Researcher: The target is ribosomal RNA small subunit methyltransferase D from Gammaproteobacteria, or possibly one domain of it: MLDLFAGSGGLGFEAASRQAEHVTMIELNDKAYKQIVSNIALVKADNIKAHHGDALSFLSQAGQPQDLVFIDPPFRKGLLPDVIERLESNGWLADNALIYIETEKELQLDAIPEHWDLLKEKTAGQVSYRLFERESQ

The starting design is a 63-residue minibinder: NNKEEIIIRALRILLYSGANKEFLEKFLKNLKKVLDKEEYEEWKELFEKIYNKLKRIQERRKQ

In silico complex, binder last:
């Protein structure tokens, strides 16, 4: 599974004792990245890999199909269309993958592929939460 | 809304942790106490669908 904007990785470490699958965490911020690396070592999480870098640059390489992708980008930076395009065009999504997306509530999501089926959409405060299932093409 | 934030956090934990039946059962039991029947059934249906899908993904990876 892939977490493209992991922050300090708090969710992944909170879930680690619950049989989290192999996770690649992408984080651009140096301090947050170092916190991920430190926590991996502290709890000996051999199922978590940390990548220090930009999510779009990471997605530009030839991908491995992922069954689950988390997308919680910095708000109001317009990153989603390019993230979605590279996920599809560079082979980062398995058939029937789950894609979880957080956005600012006012964002118009025009970039969603037709073969992504919306399972749930909720707005809480200033955040919209969406879960998609990618259908086979 | 505090209730919705709690539910969304649990959804994220389920997705991250994979097909964890104990977590799911415990969460749904607690959720039933705080939601009305219609709202509870909608979330229950979604969480069970996600759980079953995560379980199939885990099983395919063992091939």
């Amino acid at each position: 599974m892939l977490d493209l904007f992991a922050g300090s990785g708090g969710l992944g470490f909170e879930a680690a004792s619950r049989q989290a699958e192999h996770v690649t965490m992408i984080e651009l911020n140096d301090k947050a990245y170092k916190q991920i690396v430190s926590n991996i070592a502290l709890v000996k999480a051999d199922n978590i890999k940390a990548h220090h870098g930009d999510a779009l640059s990471f997605l530009s390489q030839a991908g491995q199909p992922q069954d689950l992708v988390f997308i919680d980008p910095p708000f109001r930076k317009g990153l989603l269309p390019d993230v979605i395009e590279r996920l599809e065009s560079n082979g980062w999504l398995a058939d029937n993958a789950l894609i979880y997306i957080e956005t600012e509530k006012e964002l118009q999501l025009d970039a969603i592929p037709e073969h992504w089926d919306l399972l749930k959409e909720k707005t809480a405060g200033q955040v919209s939460y969406r879960l998609f299932e990618r259908e086979s093409q | 809304n505090n209730k919705e934030e709690i539910i969304i956090r649990a959804l994220r934990i389920l997705l991250y942790s994979g097909a964890n039946k104990e977590f799911l059962e415990k969460f749904l039991k607690n959720l039933k106490k705080v939601l009305d029947k219609e709202e509870y059934e909608e979330w229950k249906e979604l969480f069970e669908k996600i759980y079953n899908k995560l379980k199939r993904i885990q099983e395919r990876r063992k091939q």

How does it sit?

Modeller: All structures and binding effects here are computed, not measured. The binder's first helix lays R12, L15 and Y16 against a largely nonpolar target patch around L11, F70 and Y100, with R12 also pairing with target E102. Its third helix runs from target K120 and K122, past L131 and E133, to D67 and E21.

Researcher: The first trial is Y16->D. This first-helix tyrosine touches target M1, L11, G12, A15, V23 and F70, and hydrogen-bonds to D3. Which way does affinity move?

Modeller: Sharply down, by prediction, so the starting design remains the baseline. No reliable pose emerges. A small acid probably suits these mostly nonpolar surroundings badly.

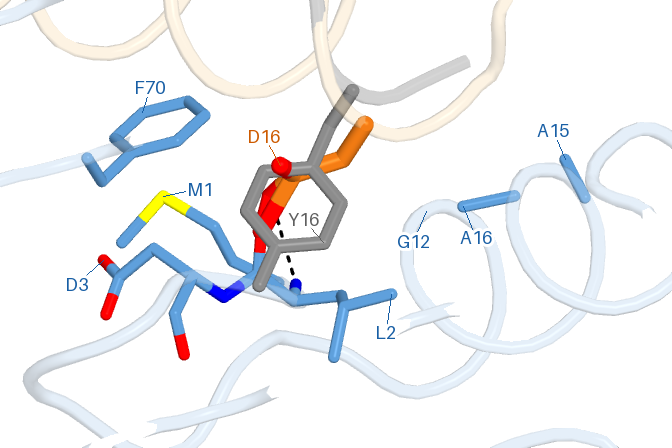
Y16->D near target M1, D3, A15 and F70, with the old side chain gray, the new one orange and target residues blue. The close-ups each come from a single predicted structure, whose polar contacts are dashed; the description keeps to bonds found in a majority of the models.

Researcher: R12 lies against target L11 and Y100 and salt-bridges to E102. Would an R12->K variant bind better or worse?

Modeller: Better, in the prediction, and it becomes the baseline. Lysine keeps those contacts and adds target F70. Its slimmer tip may fit among the rings more easily while supplying the same charge.

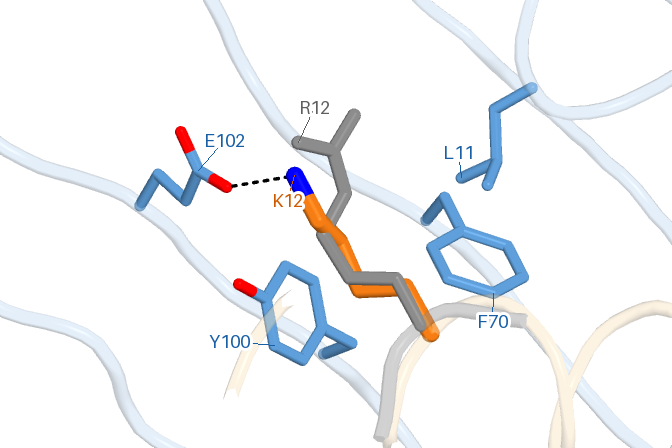
R12->K with target L11, F70, Y100 and E102.

Researcher: The binder's own L11, in the first helix, has no consistent target contact. Is L11->F deleterious?

Modeller: Yes, predicted binding drops, and leucine stays. The ring reaches target Y100 and L131, and binder I50 picks up target L98, so the contacts don't explain the loss.

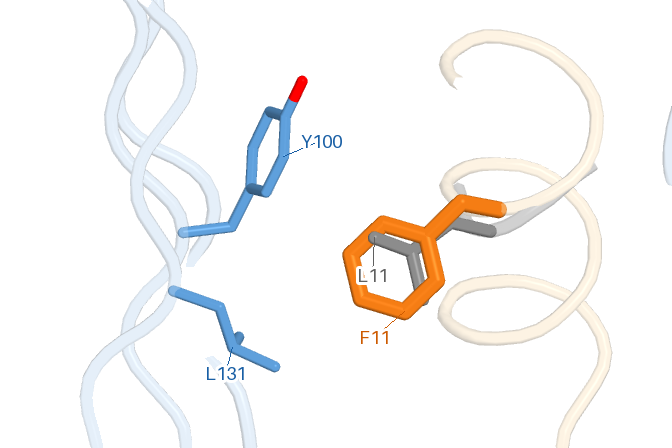
Binder L11->F with target Y100 and L131.

Researcher: G18, in the loop after that helix, also lacks a lasting contact. Does G18->Q strengthen binding?

Modeller: No, binding is expected to weaken, so glycine is retained. Glutamine touches target A20, but the loop may need a backbone shape that glycine adopts more easily.

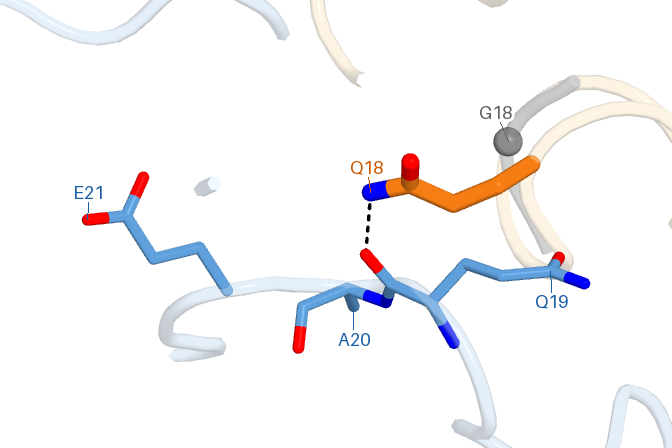
G18->Q with target Q19, A20 and E21.

Researcher: W43, in the third helix, rests against target K120 in the baseline. Is W43->F harmful or helpful?

Modeller: Harmful, the model suggests, and it is dropped. Phenylalanine touches target K120 and K122, and binder E4, L11 and I13 gain contacts. That leaves the decline unexplained, though tryptophan's broader ring may cover lysine's carbon chain better.

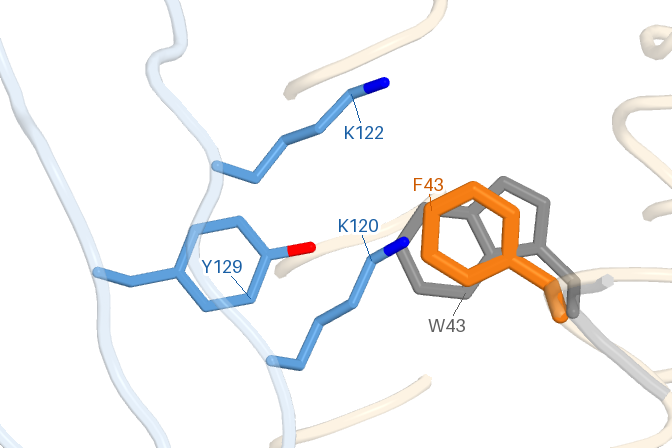
W43->F with target K120, K122 and Y129.

Researcher: Further along, K49 just grazes target L119. Which binds more tightly, K49->R or the baseline?

Modeller: They look equivalent in the prediction, so lysine stays. Arginine forms a salt bridge with target E133, but such a pair may gain little if it is exposed to water.

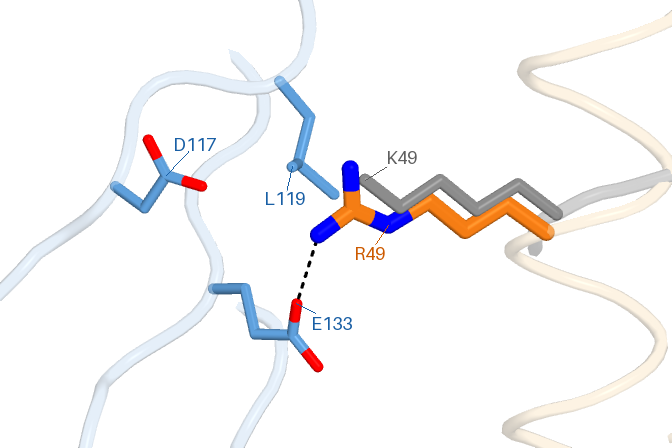
K49->R with target D117, L119 and E133.

Researcher: L15, in the first helix, nestles against target L68 and F70. Where does L15->S take affinity?

Modeller: Far lower, as computed, and the baseline stands. The model finds no convincing placement for the binder. Small, polar serine presumably cannot supply leucine's hydrophobic packing.

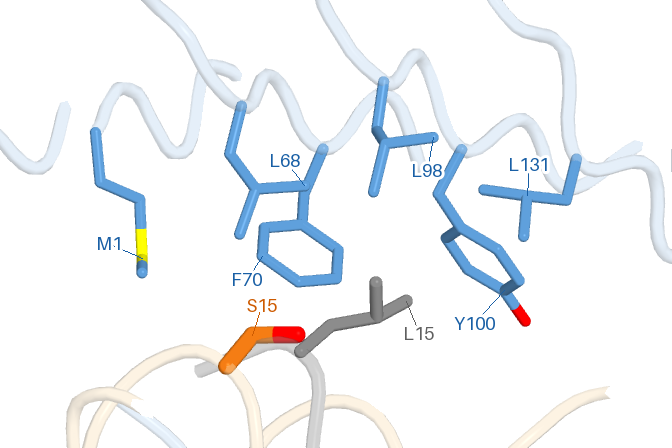
L15->S with target L68, F70, Y100 and L131.

Researcher: L54, in the third helix, only brushes target L98. If I order L54->P, should I expect better or worse binding?

Modeller: Much worse, by prediction, so leucine remains. Proline makes no stable contact and the pose moves. Binder K53 loses its packing against target N96 and E133, and I57 leaves target D67. Proline lacks a backbone amide hydrogen and probably distorts the helix carrying them.

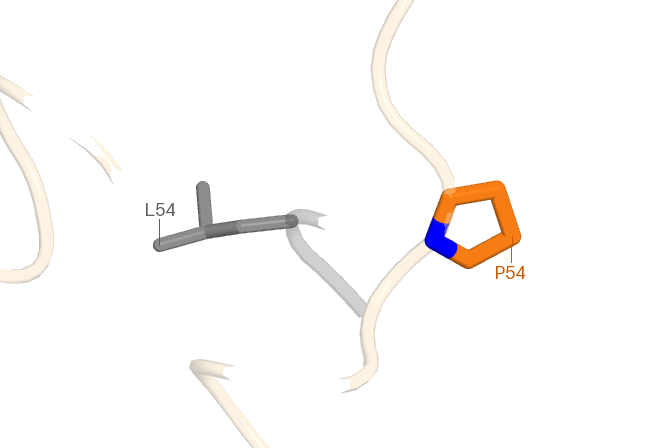
L54->P, with the old binder laid onto the new pose and no target residue close enough to draw.

Researcher: Back to Y16, which in the baseline touches its original partners plus target M25. Is Y16->L deleterious?

Modeller: Yes, modelled affinity falls, and tyrosine stays. Leucine keeps target M1, L11, A15 and F70 but loses G12, V23, M25 and the hydrogen bond to D3. Binder K49 gains a salt bridge to target E133. Nonpolar character alone seems insufficient at position 16.

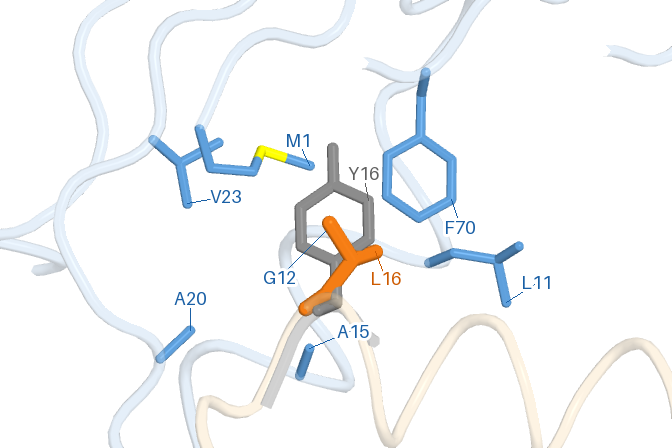
Y16->L with target M1, L11, A15, V23 and F70.

Researcher: E4, early in the first helix, lies against target K122 and pairs with its charge. Does E4->R strengthen binding?

Modeller: No, predicted binding is weaker, so glutamate is kept. Arginine puts a positive charge beside K122, likely turning attraction into repulsion. A new contact between binder I13 and target R18 apparently doesn't compensate.

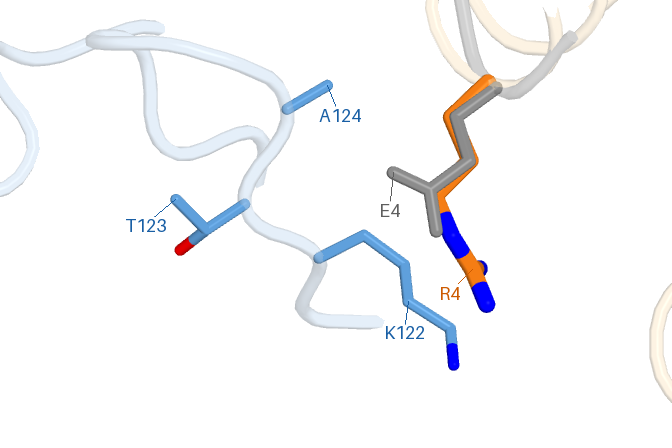
E4->R with target K122, T123 and A124.

Researcher: R60, near the end of the third helix, salt-bridges to target D67. Is R60->K helpful or harmful?

Modeller: Neither, as far as the model shows, and arginine remains. Lysine holds no regular target contact, which suggests that this bridge contributes little, perhaps because binder R61 also pairs with D67.

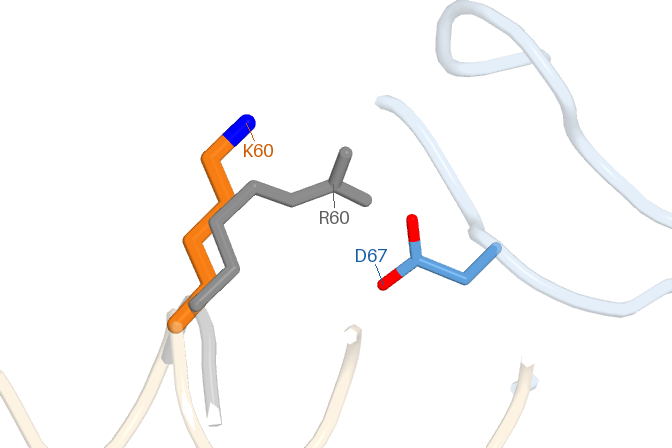
R60->K with target D67.

Researcher: Take L15 again, against target L68 and F70. Does L15->K or the baseline bind more tightly?

Modeller: The baseline, by a wide predicted margin, so it stands. As with serine, there is no trustworthy pose. Lysine has length, but burying its charge here is probably costly. Both results point to a need for a nonpolar side chain.

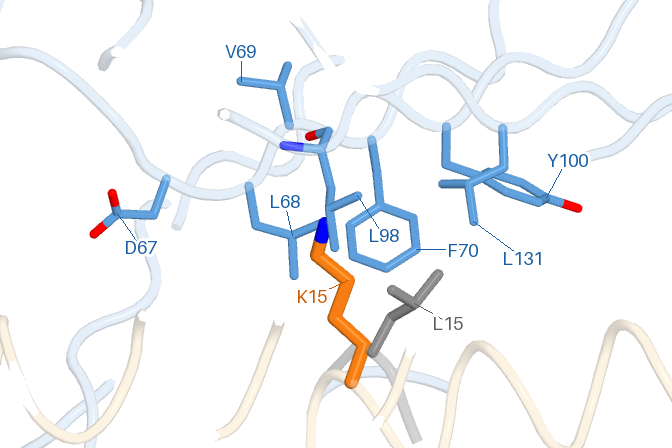
L15->K laid onto the earlier design's pose, with target L68, F70, Y100 and L131.

Researcher: Next is I13->A/Y16->T, both in the first helix. I13 touches target E14, while Y16 has its broad patch and its hydrogen bond to target D3. Which way does affinity shift?

Modeller: Upward, in the prediction, and this pair enters the baseline. Alanine only skims target R18. Threonine contacts target L11, E14, A15 and F70 and hydrogen-bonds to R18, while binder E4 gains target A124. Smaller side chains may let the helix settle differently, with threonine offering both a methyl and a hydroxyl. Neither substitution is tested alone, so neither can take the credit.

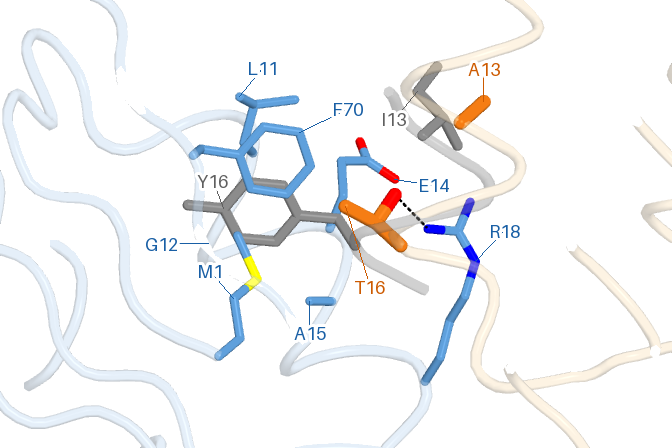
I13->A/Y16->T with target L11, E14, A15, R18 and F70.

Researcher: Given those threonine contacts, would ordering T16->E get me a better or worse binder?

Modeller: Worse, the model predicts, so threonine stays. Glutamate keeps only target F70 and loses the hydrogen bond to R18. Together with the aspartate result, this suggests the site disfavors acids, perhaps because it is largely nonpolar and has target D3 and E14 nearby.

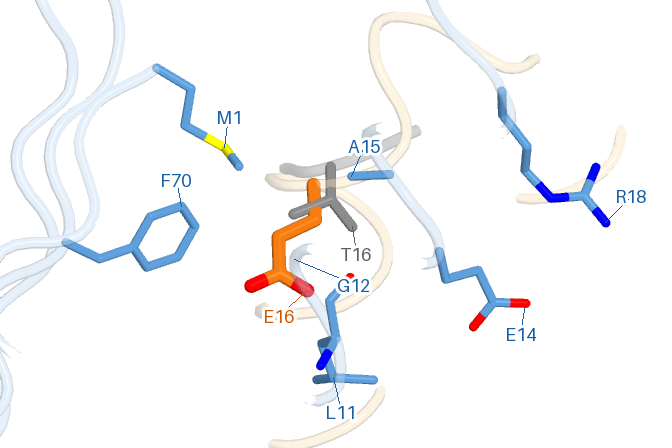
T16->E with target L11, E14, A15, R18 and F70.

Researcher: R61, at the end of the third helix, rests on target E21 and salt-bridges to both E21 and D67. Is R61->K deleterious?

Modeller: No, it is predicted to be neutral, and the baseline is unchanged. Lysine keeps only the D67 bridge. Elsewhere, binder L54 gains target L98 and T16 loses target L11. The E21 pairing seems dispensable.

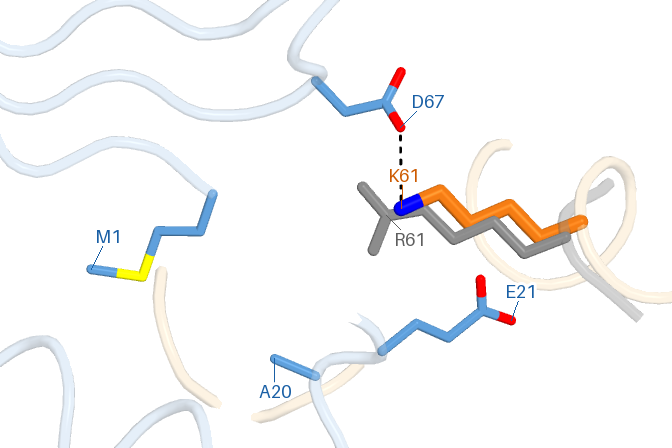
R61->K with target E21 and D67.

Researcher: I8, in the first helix, leans on target Y129. Does I8->R strengthen binding?

Modeller: Yes, predicted binding strengthens, giving a new baseline. Arginine keeps Y129 and adds a salt bridge to target E102. Binder L11 now meets target Y100 and Y129, and W43 also reaches Y129. The long side chain likely preserves packing against the ring while delivering charge to the acid.

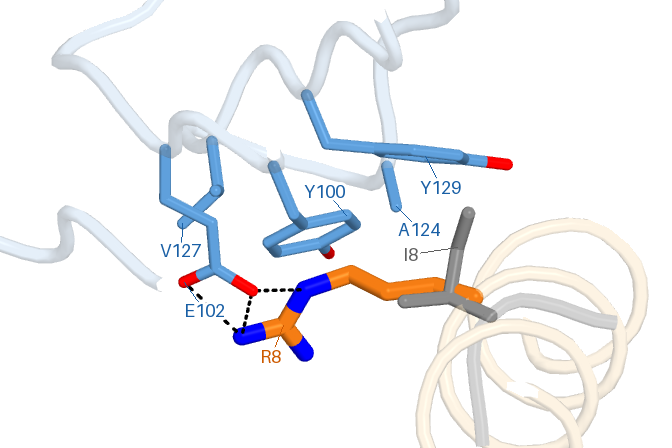
I8->R with target Y100, E102 and Y129.

Researcher: Which design is best overall?

Modeller: That last one, carrying I8->R/R12->K/I13->A/Y16->T. Its modelled interface is confident, and its predicted binding is far better than the starting design's.

Its sequence is: NNKEEIIRRALKALLTSGANKEFLEKFLKNLKKVLDKEEYEEWKELFEKIYNKLKRIQERRKQ

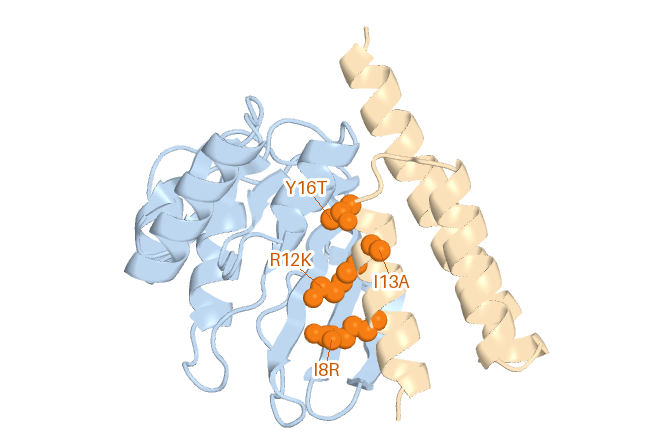
The final complex, with the target pale blue, the binder pale orange and side chains that differ from the start as orange spheres.

Researcher: So what does this target want from a binder?

Modeller: The predictions favor a nonpolar center with well-placed charges around it. In the binder's first helix, leucine at 15 covers target L68, F70, Y100 and L131. Arginine at 8 and lysine at 12 pair with target E102 while lying against Y129 and Y100 respectively. Position 16, facing target L11, A15 and F70, does best as threonine with alanine at 13. Tyrosine beats leucine there, and both can-do hydroxyl residues form a hydrogen bond in at least some models, though the final one doesn't show threonine's.

They also favor glutamate at 4 near target K122, leucine over phenylalanine at 11, glycine at 18, and tryptophan at 43 against target K120, K122 and Y129. The third helix should stay intact, holding L46, I50, K53 and I57 against the target, while lysine and arginine look interchangeable at 49, 60 and 61. They argue against polar or charged residues at 15, acids at 16, a positive charge at 4 and proline at 54.